Minibinder variants against the flavodoxin family protein BilS

The target is BilS from Erysipelotrichaceae.

Target sequence: MKYAIIYSSQTGNTALLAHHIQCYFKNDECVYYGPITNECIKADIIFIGFWTDKGTCDGPLSEFLKMLQSEKIFLFGTAGFGGSPQYFQTIINNIKSFINPSNQIVGTYMCQGKMPMSIRERYVQLAIENPHKFLPLIENFDEAFSHPDSNDFQKLTDILSTLPNHM

Starting binder: NPLADLVKYFYEKGDYDGIESFLKALSEEPDGEKKFDKIIDDLSDNNPEVAKYIHKNGYAQEFLDGPHY

Modelled complex:
């Protein structure tokens, strides 16, 4: 199988998922691995990795997705907030809206990812005056801090094992 | 709080798309953050299940400055 991995990562969480996918397909031909590119990519499957910015992917990645035609696409990504299947599905649906129908979405995956410690420090200060808003955000930060974890990577592996003709 | 009552109404009806649409529109208003803070304070005290739903779905971060993750 020929495959490409194209990803955008703000804090390194999505880069960890990209690395895991490459390790899973170590016996297949990786024709590209890295950031958004203008080069013509000829692959059987394109793995596209995103980090969540305000409920969707970042602007450069959304513009790249709009240009894809007649590709098989696997979407993978991370978010620091929410951590519910419904929240992740909402993000995935927003990202799919950038993808022309000539493409085939062959799979999707999201997990939580750790956020910078400066975010927690800010929430602690803000929780002094606004605990109802910020205490739950601190709880979410603490939940996200260990992610991506080994269970997240195993779930990604299970999904990758269902892909047709990789083998 | 009439806005908190509206969010509670949507939640009780199972109109989760109504909650999302309302909070998204609110986040675009000039004083949206202050209105949201009053909503979440009211719901946290009076309807904690609705407040928990809001937090579990990441809506509070729509009312924060700076990058999201």
């Amino acid at each position: 199988m020929k495959y490409a991995i194209i990803y955008s990562s703000q804090t390194g969480n999505t880069a960890l998922l990209a690395h895991h996918i490459q390790c899973y397909f170590k016996n297949d031909e990786c024709v590209y691995y890295g950031p958004i590119t203008n080069e013509c990519i000829k692959a059987d499957i394109i793995f596209i990795g995103f980090w969540t910015d305000k409920g969707t992917c970042d602007g450069p990645l959304s513009e790249f997705l709009k240009m894809l035609q007649s590709e098989k696409i696997f979407l993978f990504g991370t978010a620091g907030f929410g951590g519910s299947p419904q929240y992740f599905q909402t993000i995935i649906n927003n990202i799919k809206s950038f993808i022309n129908p000539s493409n085939q979405i062959v799979g999707t995956y999201m997990c939580q990812g750790k956020m910078p410690m400066s975010i927690r420090e800010r929430y602690v200060q803000l929780a002094i005056e606004n605990p109802h808003k910020f205490l739950p955000l601190i709880e979410n930060f603490d939940e996200a801090f260990s992610h991506p974890d080994s269970n997240d990577f195993q779930k990604l592996t299970d999904i990758l094992s269902t892909l047709p003709n990789h083998m | 709080n009439p806005l908190a009552d509206l969010v509670k109404y949507f939640y009780e009806k199972g109109d989760y798309d109504g909650i999302e649409s309302f909070l998204k529109a609110l986040s675009e208003e000039p004083d949206g953050e202050k209105k949201f803070d009053k909503i979440i304070d009211d719901l946290s005290d009076n309807n904690p299940e609705v407040a928990k739903y809001i937090h579990k779905n990441g809506y509070a971060q729509e009312f924060l400055d700076g990058p999201h993750y």

All structures and effects described here are computational predictions, not measurements.

The first variant is F63D, at a binder residue whose backbone hydrogen-bonds to target K133. The model suggests that the binder may well bind far less avidly than its parent, the starting design. No reliable pose emerges. An aspartate could still offer that backbone bond, so the ring may matter for holding helix 5 in shape.

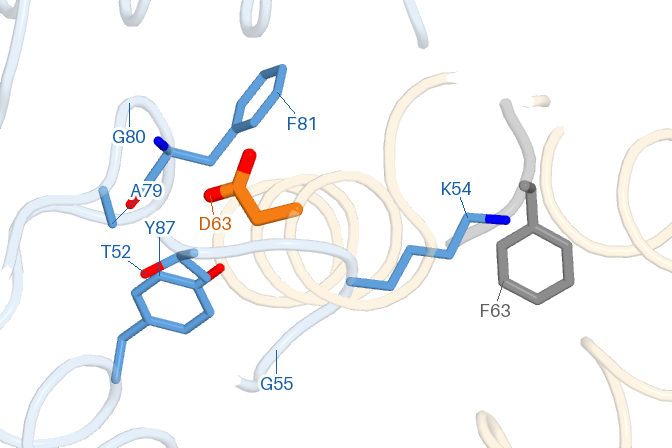
F63D overlaid on the parent's pose near target K54, F81 and Y87, with the old side chain gray, the new one orange and target residues blue. The close-ups each come from a single predicted structure, whose polar contacts are dashed; the text follows the consensus of the predictions, so the two can differ.

D45N removes the charge from a residue that hydrogen-bonds to target H132. The mutation is predicted to spare affinity. N45 only grazes the histidine, suggesting that the bond adds little. The parent is unchanged.

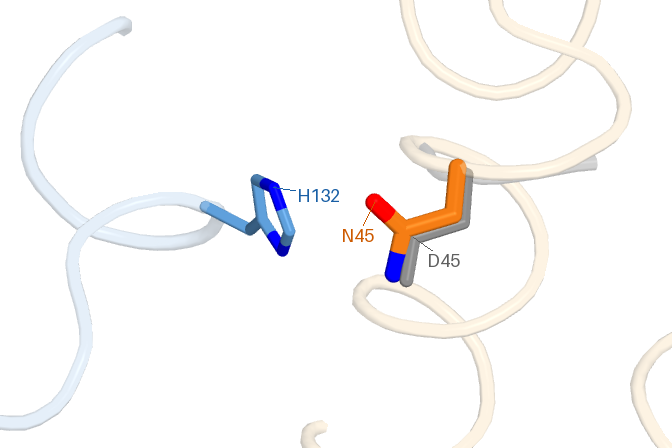
D45N beside target H132.

H55Y replaces a helix 4 histidine that bonds to the backbone of target H132 and lies against K133 and P136. Predicted binding is improved, and this variant becomes the parent. Y55 bonds to the K133 backbone instead and extends its packing to L137, so the longer ring probably covers this nonpolar patch better. Binder I40 shifts from target K133 to H132, binder D41 gains a hydrogen bond to H132, and binder L64 trades target Y123 for F81.

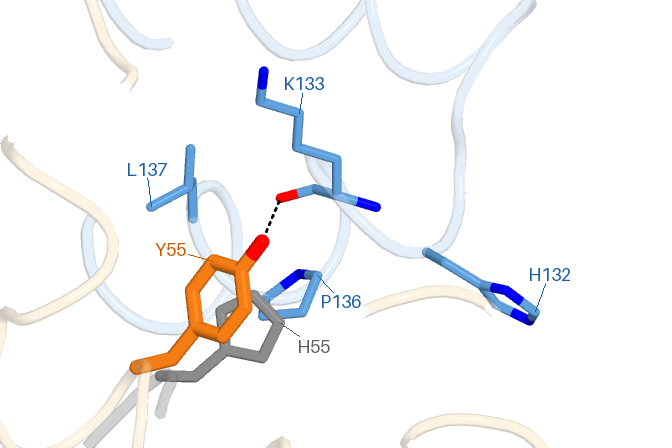
H55Y with target H132, K133, P136 and L137.

In I40E/D41G/E62M/Y69G, the original I40 and D41 contact target H132, and E62 skims target K54. Y69 rests on target Q10, T11, W51, M115 and P116, with backbone bonds to G80 and F81. Computed affinity is much lower than the parent's, with no dependable pose. Losing the terminal ring and disturbing both H132 contacts are plausible causes that cannot be separated.

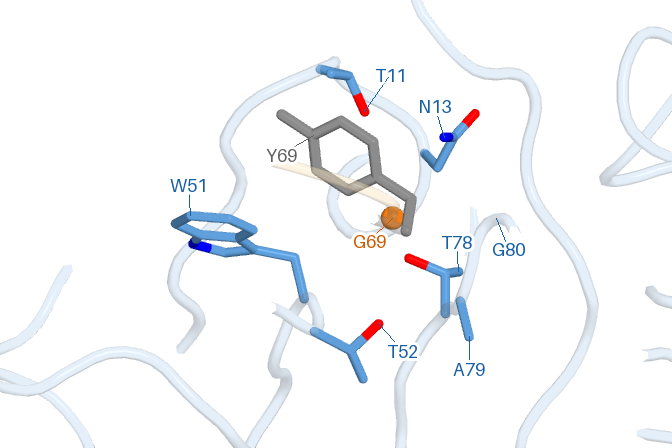
Y69G near target T11, W51 and G80.

N57M/Q61E/E62L/Y69F changes N57, which hydrogen-bonds to target S84, and Q61, which lies on target F81 and bonds to Y87. It also changes E62, at the edge of target K54, and the extensively packed Y69. Modelled binding comes out stronger than for the parent, and all four mutations carry forward. M57 lies against target Q86 and Y87, and L62 against K54. E61 bonds to the K54 backbone and contacts K54 and F81, although it sits near the like-charged D53. F69 gains target I119 but loses W51 and the F81 backbone bond. Added nonpolar packing may explain the gain, but no single mutation can be credited.

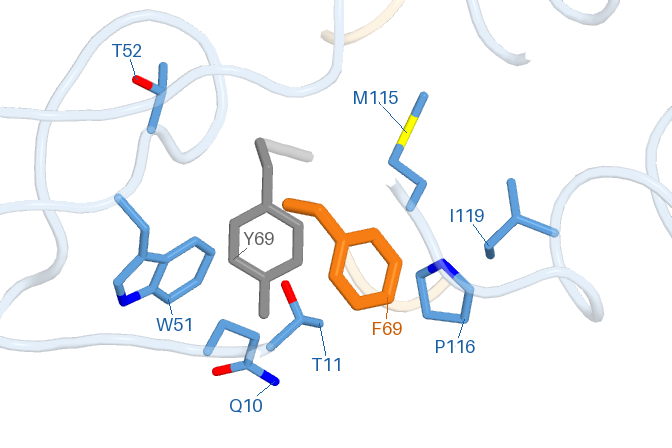
Y69F with target T11, W51, M115, P116 and I119.

E61W/L64D/D65Y/H68Q alters E61 on target K54 and F81, L64 on F81 and L137, D65 at the fringe of R122, and H68 on D53 and K54. The binder is expected to bind much less avidly. W61 finds target K54, G55 and Y87, and Q68 keeps K54, but D64 and Y65 hardly reach the target, and binder F36 leaves K133. Putting a charge where leucine covered a hydrophobic patch is one likely cost.

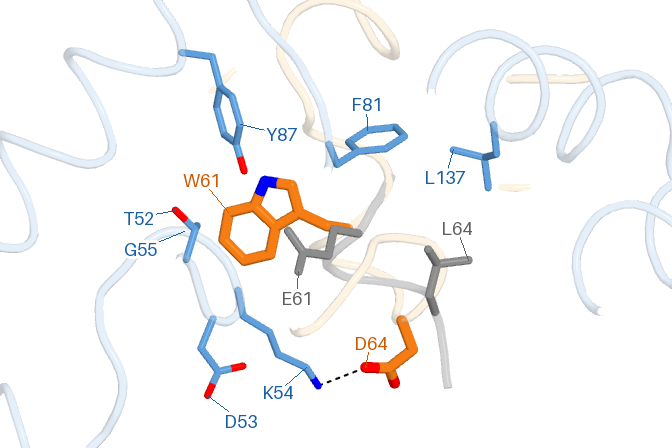
E61W and L64D with target K54, F81, Y87 and L137.

F36Y/Y55W/K56M/F69I changes F36 on target K133, Y55 on K133, P136 and L137, K56 loosely near G82 to S84 and Y87, and F69 among Q10, T11, M115, P116 and I119. The mutations severely compromise predicted affinity. Y36 has no stable contact, W55 reaches target N140 but loses K133, and I69 packs only against T11 and M115. New hydrogen bonds from M56 to target S84 and E61 to Y87 apparently fail to offset the weaker grip on K133 and the smaller terminal side chain.

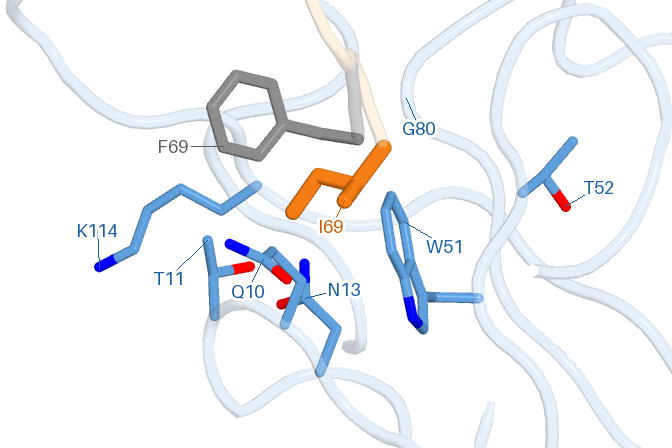
F69I near target Q10, T11, W51 and G80.

D37Y/E61H replaces two acids: D37, which forms a salt bridge with target K133 and a hydrogen bond to N130, and E61, which contacts target K54 and F81. Predicted binding is badly impaired, and the model cannot place the binder with confidence. Tyrosine cannot form the salt bridge, a likely cost, though E61H may contribute.

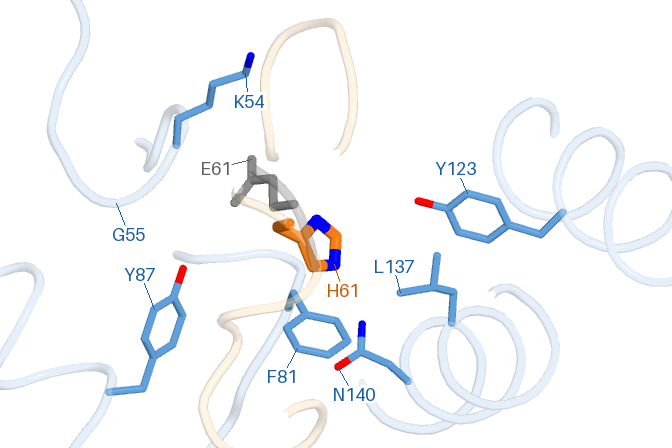
E61H near target K54, F81 and Y87.

I40L swaps an isoleucine resting on target H132 for its isomer. Computed affinity is lower than the parent's. L40 turns to target K133, and binder F36 loses its contact there. The different branching may interfere with how helix 3 sits against these two target residues.

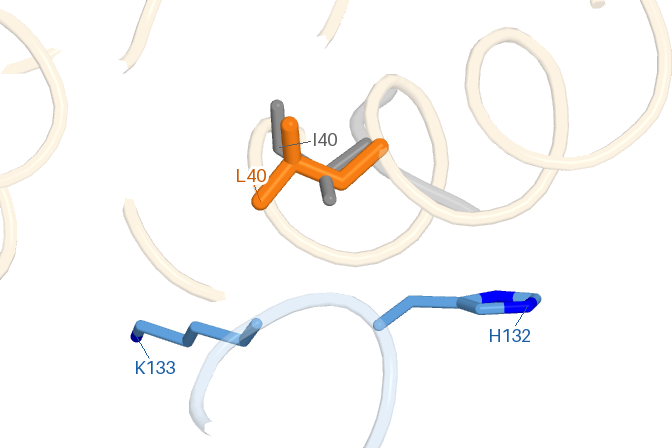
I40L with target H132 and K133.

G58Y adds a ring at a loop glycine that only brushes target F81, G82 and Y87. Modelled binding comes out far weaker than for the parent. Y58 lies on Y87, but the whole binder shifts. Its Y16, D17 and E20 meet target Q86, N93 and N94, while F36 and D37 lose packing against K133 and D37 loses its N130 bond. The original pose seems to lack room for the ring, or the loop may need glycine's flexibility.

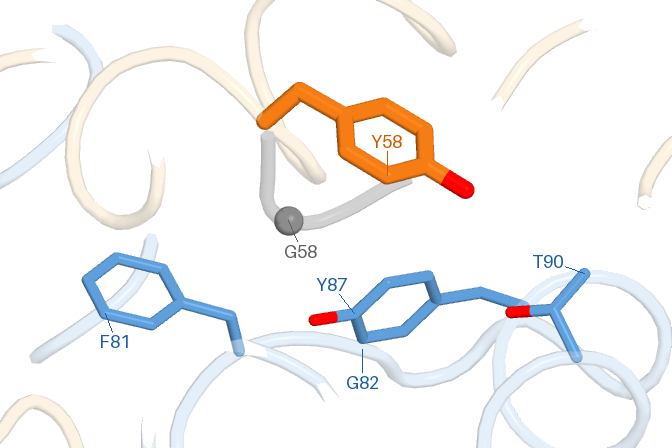
G58Y with target F81, G82, Y87 and T90.

F36W/D37F/D45L/E61I changes F36 and D37 at target K133, D45, which originally bonded to H132, and E61 at K54 and F81. In the model, the binder binds far less avidly and has no trustworthy pose. As with D37Y/E61H, the acids at 37 and 61 are both lost, which may be the shared cause.

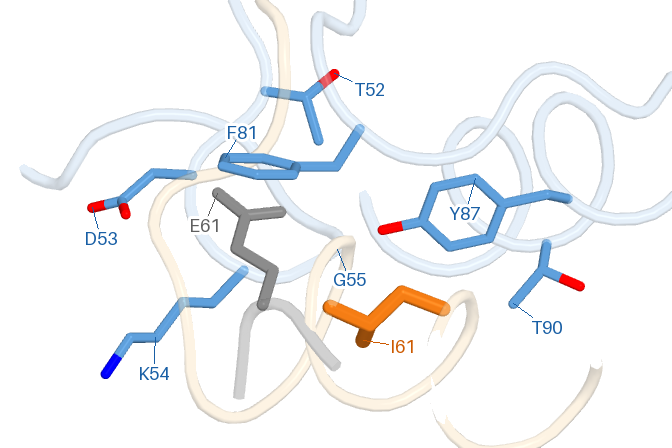
E61I overlaid on the parent's pose near target D53, K54, F81 and Y87.

L64Y/D65N replaces the leucine on target F81 and L137 and the aspartate just within reach of R122. The pair sharply compromises predicted affinity, leaving the pose uncertain. Tyrosine may fit the leucine's site poorly, and asparagine removes a charge near the arginine, but either could be responsible.

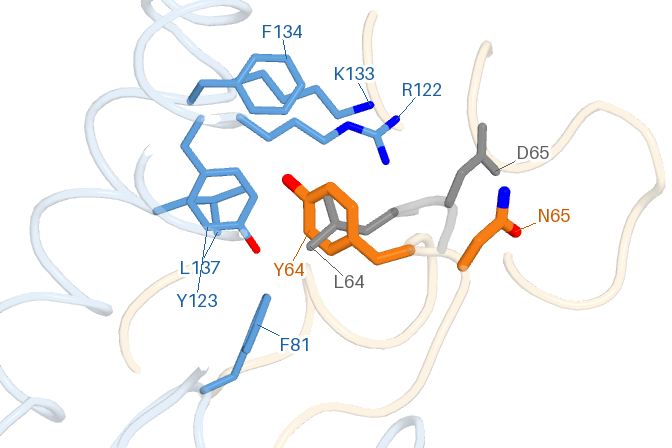
L64Y and D65N near target F81, R122, Y123 and L137.

G18S/Y59L changes residues in helices 2 and 5, neither in consistent contact with the target. Predicted binding is improved, and the variant becomes the parent. The new side chains also stay off the target, but binder L64 gains a backbone bond to target K54 and binder D65 forms a salt bridge with R122. The effect looks indirect, perhaps through internal packing that repositions the C-terminal loop.

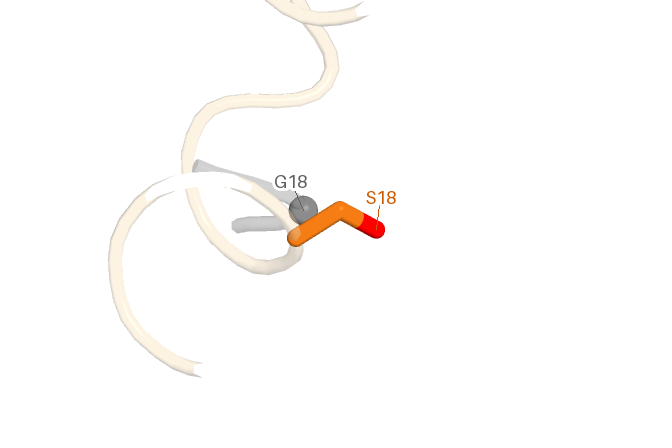
G18S, with no target residue close enough to draw.

E33Q/F63P/L64F/F69L changes E33, which pairs with target K133, and F63, whose backbone bonds to it. It also replaces L64 at target K54, F81 and L137, and F69 at T11, M115, P116 and I119. Computed affinity is far lower than the parent's, and no convincing pose is found. Glutamine removes a salt bridge and proline constrains the backbone, both plausible costs, though neither is tested alone.

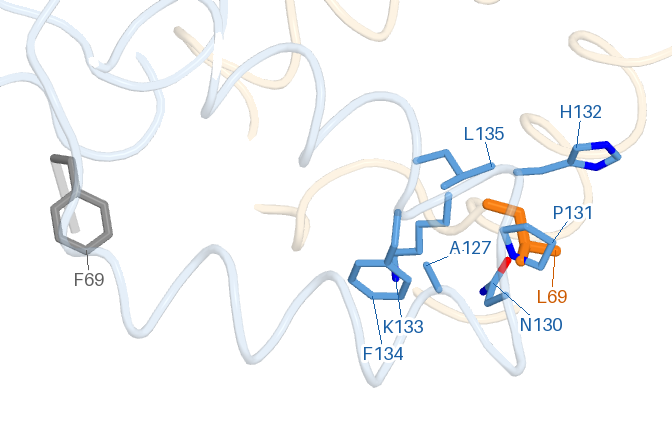
F69L overlaid on the parent's pose, with target N130, H132, K133 and F134 drawn.

Y55H restores histidine in place of the tyrosine on target K133, P136 and L137. Modelled binding comes out weaker than for the parent. H55 loses L137 and bonds to the H132 backbone again, while binder I40 returns to K133 and binder L64 loses its K54 bond. This mirrors the forward mutation and supports a contribution from tyrosine's reach.

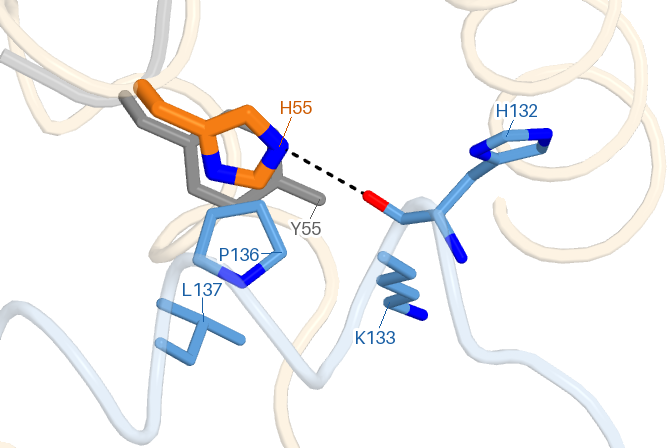
Y55H with target H132, K133, P136 and L137.

Y55H/M57N/E61Y/F69Y combines that reversion with changes to M57 on target Q86 and Y87, E61 on K54 and F81, and F69 on T11, M115, P116 and I119. The binder is predicted to bind much less avidly. H55 loses L137 and its hydrogen bond, N57 returns to target S84, and Y61 keeps only F81. Y69 regains target Q10 and W51, but both binder bonds to K54, from 61 and 64, disappear, which may add to the cost of H55.

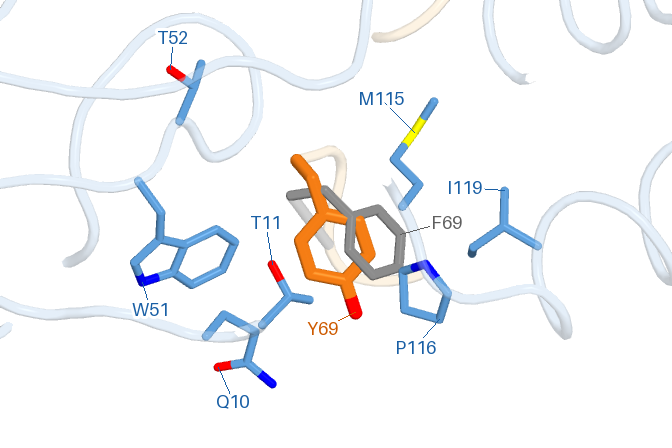
F69Y with target Q10, T11, W51, M115 and P116.

I40Y/Y55W/E61Y/L64V changes I40 on target H132, Y55 on K133, P136 and L137, E61 on K54 and F81, and L64 on K54, F81 and L137. The mutations greatly compromise predicted affinity. Y40 spans H132 and K133, Y61 spreads over F81, G82, Y87 and L137, and V64 adds Y123. However, W55 again loses K133, binder F36 and D37 stop packing against it, and the K54 bonds go. Broader aromatic contact apparently does not replace these interactions.

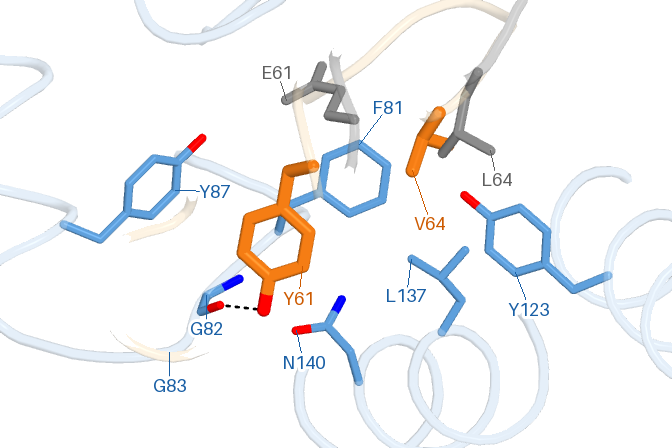
E61Y and L64V with target F81, G82, Y87, Y123 and L137.

Y55H/M57N reverts the tyrosine on target K133, P136 and L137 and the methionine on Q86 and Y87. Predicted binding is impaired. H55 loses L137 and its hydrogen bond, while N57 bonds to target S84 and still touches Y87. Y55H alone is also unfavorable, so the value of M57 remains unclear. The drop is milder than with Y55H/M57N/E61Y/F69Y, suggesting an extra cost from E61Y, F69Y or both.

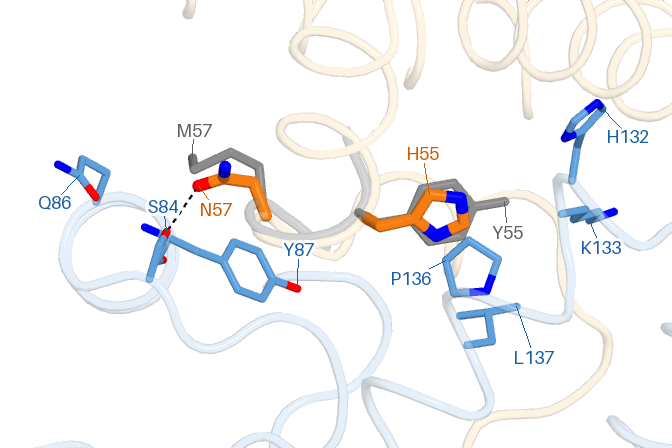
Y55H and M57N with target S84, Q86, Y87, K133, P136 and L137.

The best design is G18S/H55Y/N57M/Y59L/Q61E/E62L/Y69F. It has a confidently modelled interface and is predicted to bind far better than the starting binder.

Final binder: NPLADLVKYFYEKGDYDSIESFLKALSEEPDGEKKFDKIIDDLSDNNPEVAKYIYKMGLAELFLDGPHF

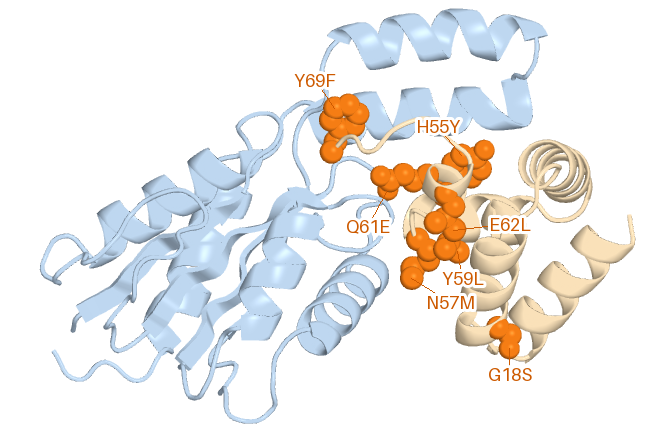
The final complex, with the target pale blue, the binder pale orange and the side chains that differ from the start as orange spheres.

The predictions favor a binder that surrounds target K133, with acids at 33 and 37, phenylalanine at 36 and backbone bonding from 63, while isoleucine at 40 rests on target H132. Tyrosine at 55 is the best-supported gain, bonding to the K133 backbone and covering target P136 and L137. The preferred design also has leucine at 64 on target F81 and L137, glutamate at 61 by K54, aspartate at 65 by R122, methionine at 57 on Y87, and a terminal aromatic ring by M115, P116 and I119. The evidence for these, and for 33, 36 and 37, comes from combined mutations, as does that for S18 and L59 away from the interface.

Binder position 45 tolerates asparagine. The predictions disfavor aspartate at 63, leucine at 40, histidine at 55 and tyrosine at 58. Variants carrying tryptophan at 55, or aromatic residues at 37, 61 or 64, also fare poorly, though always alongside other changes.